# A minibinder against a chromate resistance protein

The target, a chromate resistance protein from the TACK group: MGAALSQYLSPGHGTFVGDYGLRWVTRRFVHVDRTASAWLIKKFVDKEAEFVFINYPREKPGPKHGTPFDIEGAKLGHRDGKCTLEVIVEEYDIDDPIVKKIAQIVHAADIEGELHKVPEAAGIRAVFSGLRLIAKDDYEALEIGFKIWDSIYAYLKA

The starting binder, 74 residues long: QSREEKLELVDVLEKIIAKYPDDPEKAADAVEEAVENSPVGDDYPFQNVAQKAVEGRLDEAKQMLAAYRSVLEQ

Predicted structure:
């Protein structure tokens, strides 16, 4: 938590919440960055996070959906050559060296022409591309994706 | 049954994309309509194909259809 935002978050208070309560909203058909971003939010920002997926651009994010990420107009989205996960790391001042390694993997797997820059990127991209073919919806894709990112975190920590 | 219906939709969508090589907006509209009107169109990959087509990413839509065909044929 940043010092300016954490003034209210003393011991004994509830879970940190995003700008629009416990819900977070992004575009359907999750892949590498959005699964990793949702994972980071759940594990490091808001352990009570709930995720909503909309048919952007036919549906636009609004207060009823939650805090937007990786969707047009969102503060937590691609900017300055950074992927959404990297932006979340910056905005929430996440100081975890394993998360920083994951951010490099996600960046390389998500950004056109950078796939070969990190050894894990091609494999990770293949796994999440296949997940789009077998998952029944974004909720299942995210559930499986969380286990995958937990596994990557454990691997990198060892 | 359901697998056969899904393979049929793959064929239909590939034919639509091939039918309008010089009119990607018309191809996208027809893809979206075919997915919406199909009894198996609610499948996650078909919804994604329709979204790719609407975004003007027809080559990616074709790649996803070929990949999904391979999954369905297993």
């Amino acid at each position: 938590m940043g010092a300016a935002l954490s003034q209210y978050l003393s011991p004994g208070h509830g879970t940190f919440v995003g700008d629009y309560g416990l819900r977070w909203v992004t575009r359907r058909f999750v892949h590498v960055d959005r699964t990793a971003s949702a994972w980071l939010i759940k594990k490091f920002v808001d352990k009570e996070a709930e995720f909503v997926f909309i048919n952007y651009p036919r549906e636009k994010p609004g207060p009823k959906h939650g805090t937007p990420f990786d969707i047009e107009g969102a503060k937590l989205g691609h900017r300055d050559g950074k992927c959404t996960l990297e932006v979340i790391v910056e905005e929430y001042d996440i100081d975890d060296p394993i998360v920083k390694k994951i951010a490099q993997i996600v960046h390389a797997a998500d950004i056109e022409g950078e796939l070969h820059k990190v050894p894990e990127a091609a494999g990770i991209r293949a796994v999440f591309s296949g997940l789009r073919l077998i998952a029944k919806d974004d909720y299942e894709a995210l559930e499986i994706g969380f286990k995958i990112w937990d596994s990557i975190y454990a691997y990198l920590k060892a | 049954q359901s697998r056969e219906e899904k393979l049929e939709l793959v064929d239909v969508l590939e034919k639509i994309i091939a039918k309008y090589p010089d009119d990607p907006e018309k191809a996208a509209d027809a893809v979206e309509e075919a997915v919406e009107n199909s009894p198996v169109g609610d499948d996650y990959p078909f919804q994604n194909v329709a979204q790719k087509a609407v975004e003007g990413r027809l080559d990616e839509a074709k790649q996803m259809l070929a990949a999904y065909r391979s999954v369905l044929e297993q």

The target site combines loop residues F29, V30, N55 to R58 and A135 to D137 with helical residues R132, L133, D138 and A141. The binder meets it with helices 2, 3 and 4. All structures and binding effects here come from computation, and none has been measured.

Mutations always refer to the binder. Each variant is built on, and compared with, the best design so far, called the reference.

## Binder Y44 and the middle of helix 3

Y44H/A67I/V71A is predicted to bind far more loosely than the reference. Binder Y44 normally lies against target F29, R132 and A135 to D138, and hydrogen-bonds to D138, while binder A67 and V71 touch target L133. The variant cannot be placed reliably. Histidine may be too short to replace tyrosine, but the helix 4 mutations could also contribute.

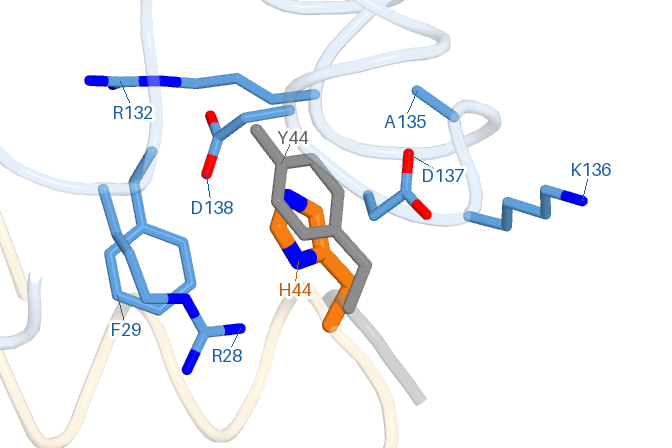
Y44H near target F29, R132 and D138, with the old side chain gray, the new one orange and target residues blue. Only one of the repeated predictions is pictured each time, with dashes for its possible hydrogen bonds; a bond that most other predictions lack is treated as absent in the text.

Taken together, Q47L/N48T/Q51E/M64E is expected to bind much less tightly than the reference. Binder Q47, N48 and Q51 all contact target F29, Q51 also hydrogen-bonds to the backbone of target Y56, and binder M64 grazes target L133. No dependable complex emerges. Placing two new carboxylates beside hydrophobic groups is a plausible cost.

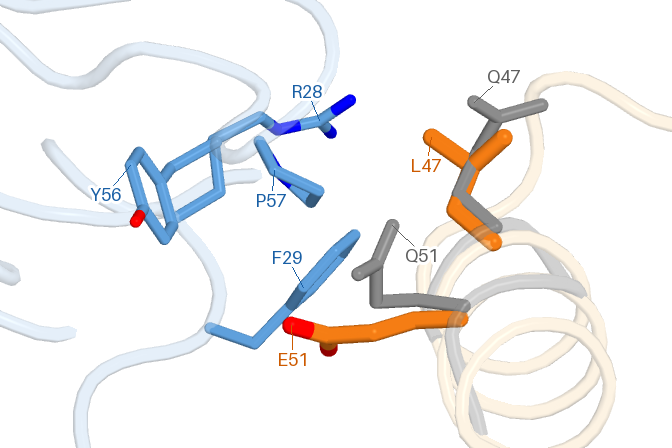
Q51E and Q47L, overlaid on the reference pose, near target F29 and Y56.

For Y44K/K52R/A67R, modelled binding is much weaker, and the binder's position becomes uncertain. Lysine at 44 could in principle pair with target D138, but it lacks tyrosine's broad ring. Binder R52 keeps a positive charge where K52 sat near target R132, and R67 puts a charge where alanine met target L133.

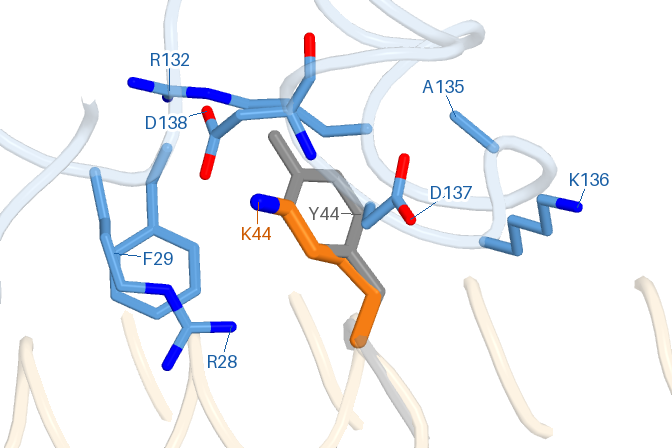
Y44K, overlaid on the reference pose, among target F29, R132 and D138.

## The flanks at target R58 and L133

With E32W/P45R/Q51T/V54E, predicted binding holds steady. Binder W32 trades a salt bridge with target R58 for packing against it, while binder E54 forms a new bridge to R58 and contacts target P57. Binder R45 keeps proline's contact with target L133 and adds a hydrogen bond to the A135 backbone.

On the other side of the balance, binder T51 still touches target F29 but loses the Y56 hydrogen bond. Binder Y44 also slips from target R132, and binder R57 approaches the like-charged target R27. Gains and losses may cancel, and the reference stays.

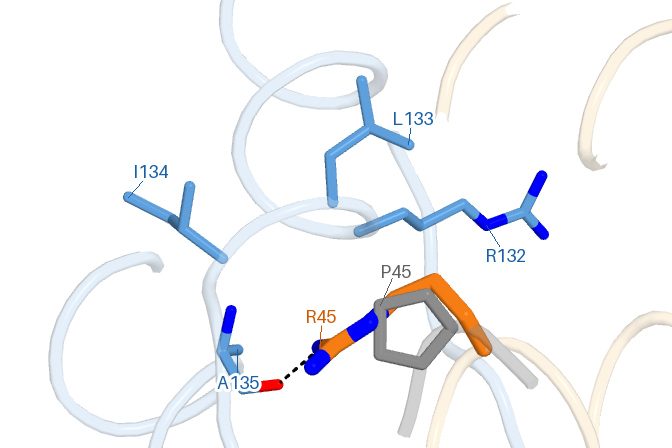
P45R beside target R132, L133 and A135.

The predicted consequence of E32Y/Y44I/V71L is greatly weakened binding, with no trustworthy pose. Tyrosine at 32 cannot form a salt bridge with target R58, and leucine at 71 adds bulk where valine met target L133. Since the previous variant tolerates an aromatic at 32, suspicion falls more on isoleucine at 44, which has neither ring nor hydroxyl.

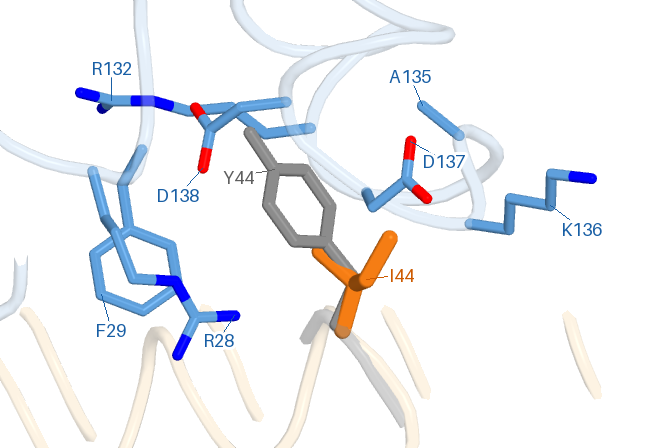
Y44I, overlaid on the reference pose, near target F29, R132 and D138.

In silico, N48L/E55M/M64T should raise affinity, and it becomes the reference. Binder N48 touched target F29, whereas L48 reaches both F29 and R132. Leucine plausibly suits an aromatic ring and an arginine's aliphatic stem better than a polar amide does.

Binder M55 gains a contact with target P57, while T64, like the methionine before it, only brushes target L133. Elsewhere, binder V54 settles against target P57 and R58, and binder D29 forms a salt bridge with R58. The gain belongs to the three mutations jointly.

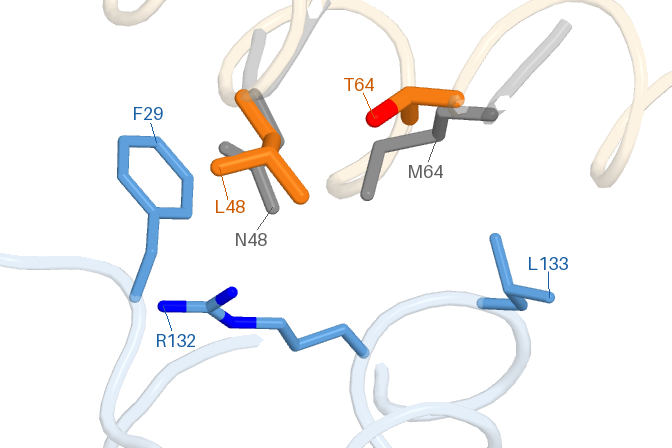
N48L and M64T with target F29, R132 and L133.

E32I/P45T/A67V/V71I is predicted to be far looser than this new reference. Binder V67 and I71 still contact target L133, but T45 only skims it and R132. Binder I32 cannot form a salt bridge with target R58, and although binder E36 makes one, D29 loses its own. Binder V54 and M55 also lose target R58 and P57, respectively, so both flanks appear to loosen.

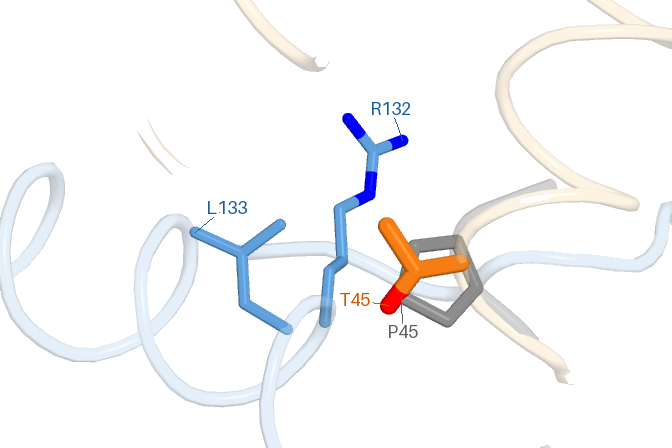
P45T next to target R132 and L133.

## Helix 3 across target F29

As a set, E32A/Y44M/P45A/Q47I is expected to bind far less tightly, and the complex is left unresolved. The mutations remove binder E32's bridge to target R58, shrink the side chain facing target L133 at 45, and change two neighbors of target F29. Methionine at 44 is hydrophobic, but cannot reproduce tyrosine's hydrogen bond to target D138.

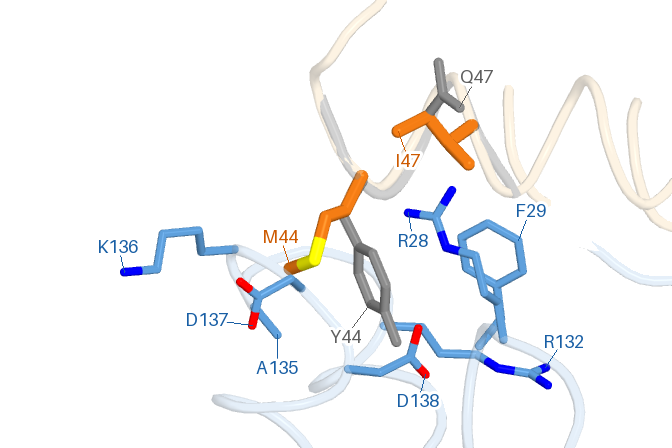
Y44M and Q47I, overlaid on the reference pose, near target F29, R132 and D138.

E32Q/Q51F/K52D is modelled as a much weaker binder, and it adopts a different pose. Binder Q32 loses target R58. Binder F51 gives up the hydrogen bond to target Y56 and lies against F29 and L133. Binder D52 might seem a natural partner for target R132, but pairs with target R28 instead. New contacts in a shifted pose need not repay the old ones.

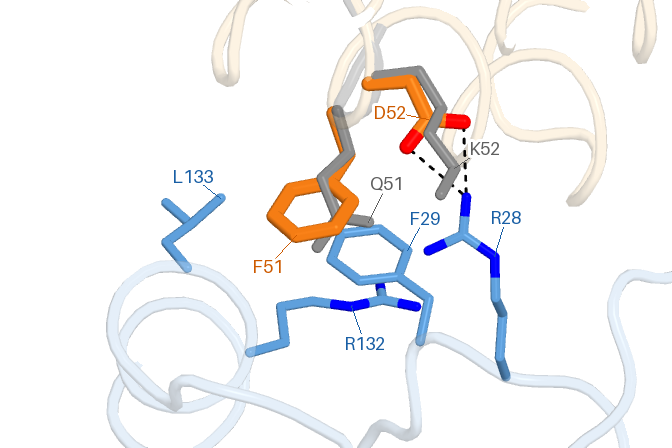
Q51F and K52D with target R28, F29, R132 and L133, the old binder overlaid on the new pose.

Predicted binding deteriorates sharply with D29N/Y44V/Q47M/Q51E, which yields no reliable arrangement. Binder N29 lacks the charge that paired with target R58, valine is much smaller than Y44, and M47 alters a contact with target F29. Glutamate at 51 resembles glutamine in shape, but has no amide to donate a hydrogen bond to the target backbone.

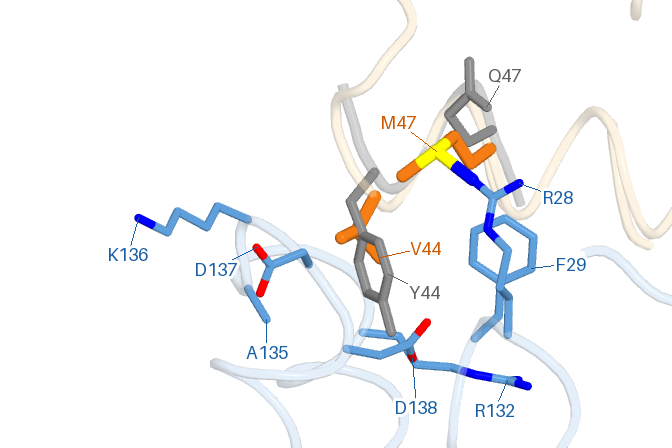
Y44V and Q47M near target F29, R132 and D138.

The expected result of Y44K/Q51E/T64Y is a large loss of binding. Binder Y44's ring and Q51's amide disappear together, and a bulky tyrosine replaces a threonine at the edge of target L133. With no credible pose, their effects cannot be separated, though the lysine and the glutamate have each appeared in earlier losses.

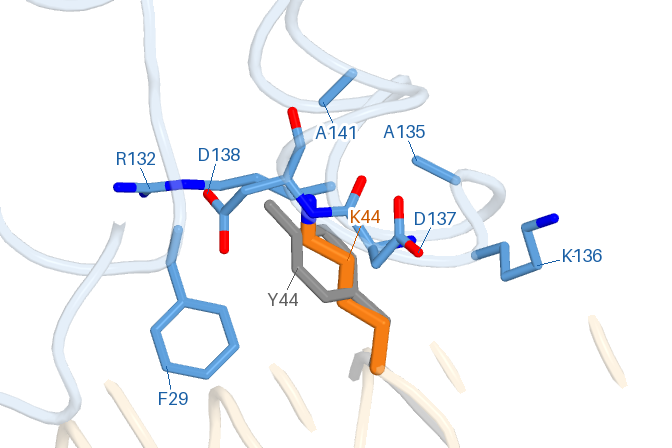
Y44K, overlaid on the reference pose, among target F29, R132, D138 and A141.

Q47Y/L48Y/Q51L should lower computed affinity greatly, and it too has no settled placement. All three binder positions contact target F29 in the reference. Two tyrosines may crowd that ring, and leucine at 51 cannot hydrogen-bond to target Y56. Keeping binder Y44 is apparently not enough.

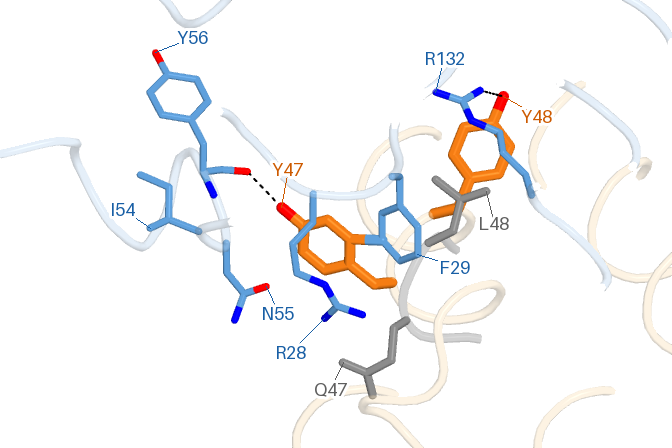
Q47Y and L48Y near target F29, N55, Y56 and R132.

E32W/L48I/Y68L is predicted to bind far more loosely, with no convincing complex. Binder W32 again removes a bridge to target R58, this time without E54 to supply another. Isoleucine at 48 branches closer to the backbone than leucine and may fit target F29 and R132 less well. Binder Y68 only grazed target L133, so the part played by L68 is unclear.

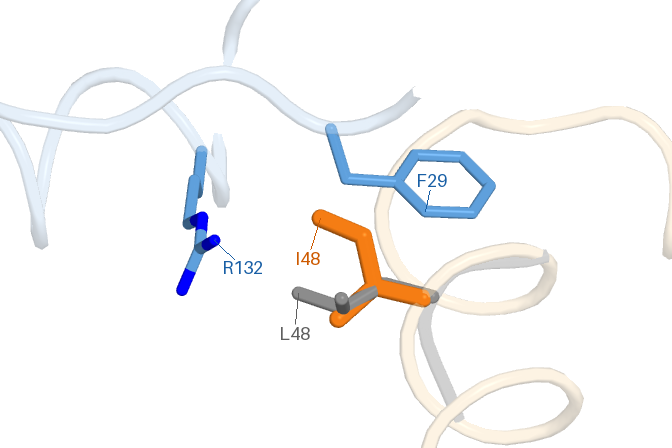
L48I with target F29 and R132.

## The target's N55–R58 loop and its surroundings

Taken together, E8A/Q47G/Q51N/K52L is predicted to bind more tightly, and it becomes the reference. The shorter binder N51 keeps the contact with target F29 and the Y56 backbone hydrogen bond, and adds a hydrogen bond to target N55. Binder L52 makes no lasting contact, but removes the positive charge near target R132.

Binder G47 now only brushes target F29, and position 8, on helix 1, has no stable target contact before or after. The extra hydrogen bond and reduced repulsion are plausible explanations, though neither is isolated.

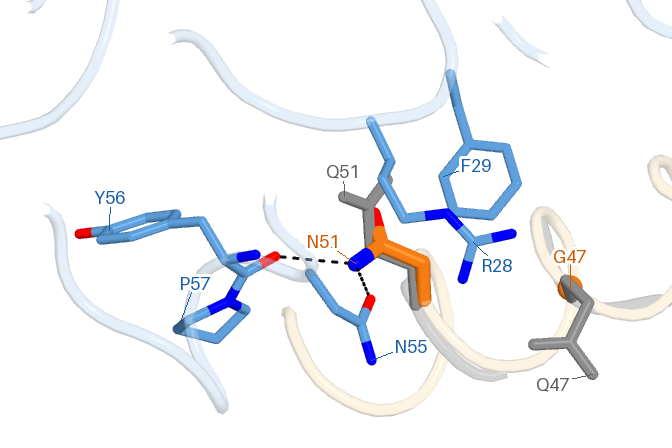
Q51N and Q47G beside target F29, N55 and Y56.

E36K/D42S/M55E/E73Q is expected to be on par with the reference, which is kept. Binder positions 36, 42 and 73 have no persistent target contacts in either design. Glutamate at 55 touches target P57 as methionine did, suggesting that methionine is not essential there.

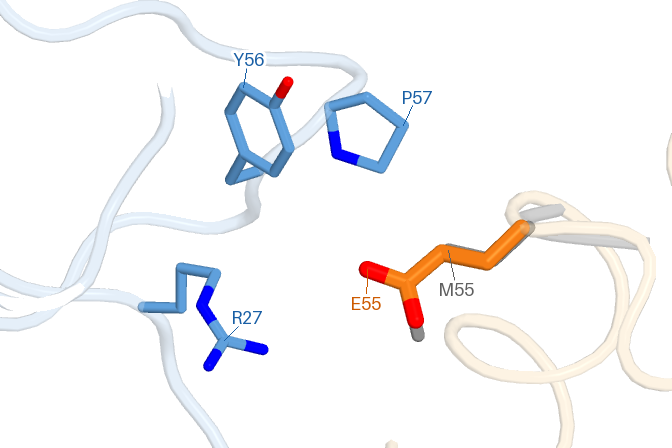
M55E near target R27, Y56 and P57.

With L48Y/N51E/T64M, predicted binding declines. Binder Y48 keeps target F29 and R132 and adds a hydrogen bond to R132. Binder M64 lies against target R132 and L133, and binder Y68 gains L133. However, binder E51, while still touching target F29, loses the hydrogen bonds to N55 and Y56. That loss, with a charge placed beside the ring, may outweigh the added packing.

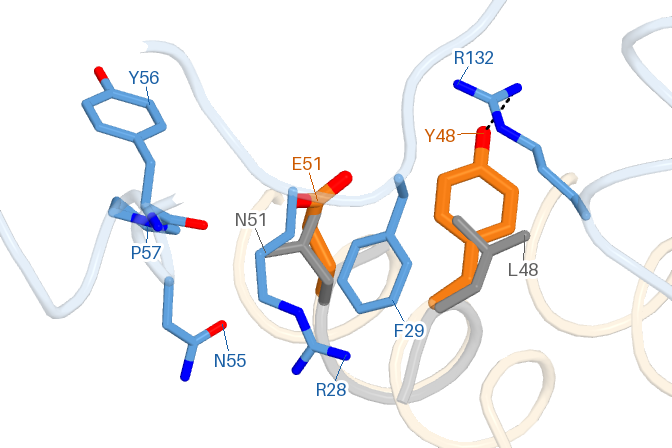
N51E and L48Y among target F29, N55, Y56 and R132.

The modelled consequence of G47A/L48I/N51H is much weaker binding. Binder A47 makes fuller contact with target F29, and I48 retains F29 and R132. Binder H51 touches F29 but hydrogen-bonds to neither N55 nor Y56, and binder V54 loses target R58. These losses point to a poorer fit along the loop, though they do not fully explain the size of the drop.

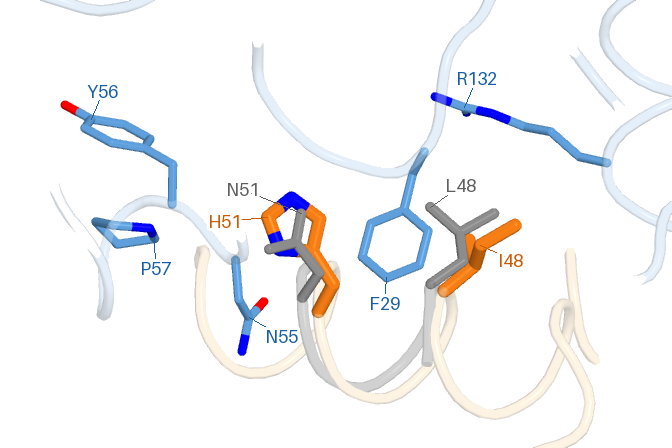
N51H and L48I with target F29, N55, Y56 and R132.

In silico, E32F/Y44V/V71E should reduce affinity severely, and no firm pose remains. Binder F32 cannot form a salt bridge with target R58, V44 gives up tyrosine's reach and its hydrogen bond to target D138, and E71 brings a charge to the position facing hydrophobic target L133. Any of these could contribute.

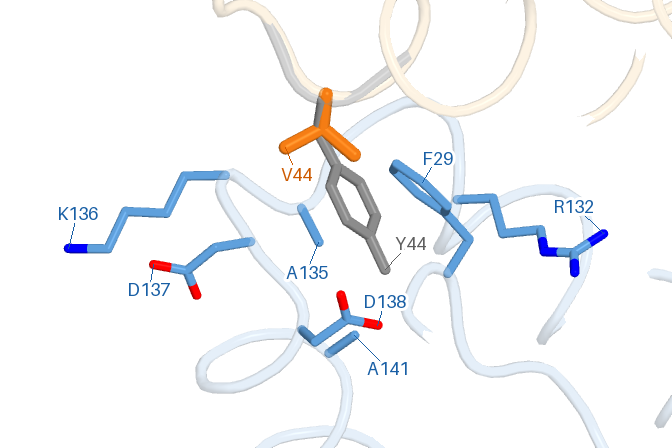
Y44V, overlaid on the reference pose, near target F29, R132, D138 and A141.

## The whole interface

The best design combines N48L/E55M/M64T with E8A/Q47G/Q51N/K52L. It is predicted to bind far better than the start, and its interface is modelled with confidence.

Its sequence: QSREEKLALVDVLEKIIAKYPDDPEKAADAVEEAVENSPVGDDYPFGLVANLAVMGRLDEAKQTLAAYRSVLEQ

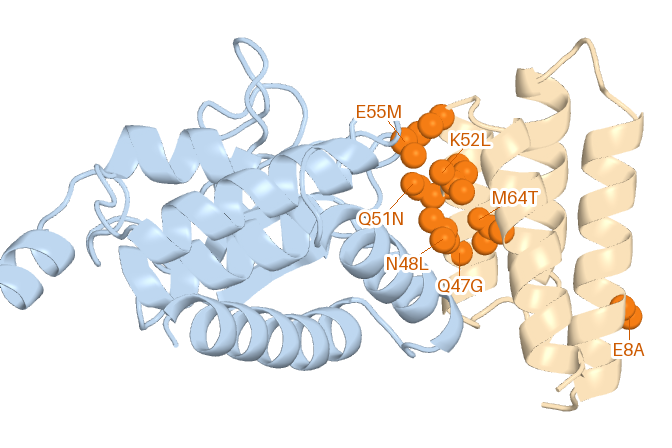
The final complex, with the target pale blue, the binder pale orange and side chains that differ from the start as orange spheres.

The predictions favor tyrosine at binder position 44, spanning target F29, R132 and A135 to D138 and hydrogen-bonding to D138. Every variant that replaces it loses a reliable pose, although each carries other mutations too.

Around target F29, they favor leucine at binder 48 and asparagine at 51, whose amide reaches target N55 and the Y56 backbone. Threonine at 51 is tolerated in one combination. Glutamate or larger hydrophobic and aromatic residues at 51, and isoleucine or tyrosine at 48, appear only in variants predicted to bind worse. The best design also has glycine at 47 and no positive charge at 52, near target R132.

On the flanks, the predictions favor acidic partners for target R58, here binder D29 and E32, with V54 and a more permissive position 55 against target P57. Target L133 is covered by the compact, nonpolar binder residues P45, A67 and V71. The changes to avoid are replacing Y44, placing charges at 67 or 71, and trading the hydrogen bonds at 51 for more bulk.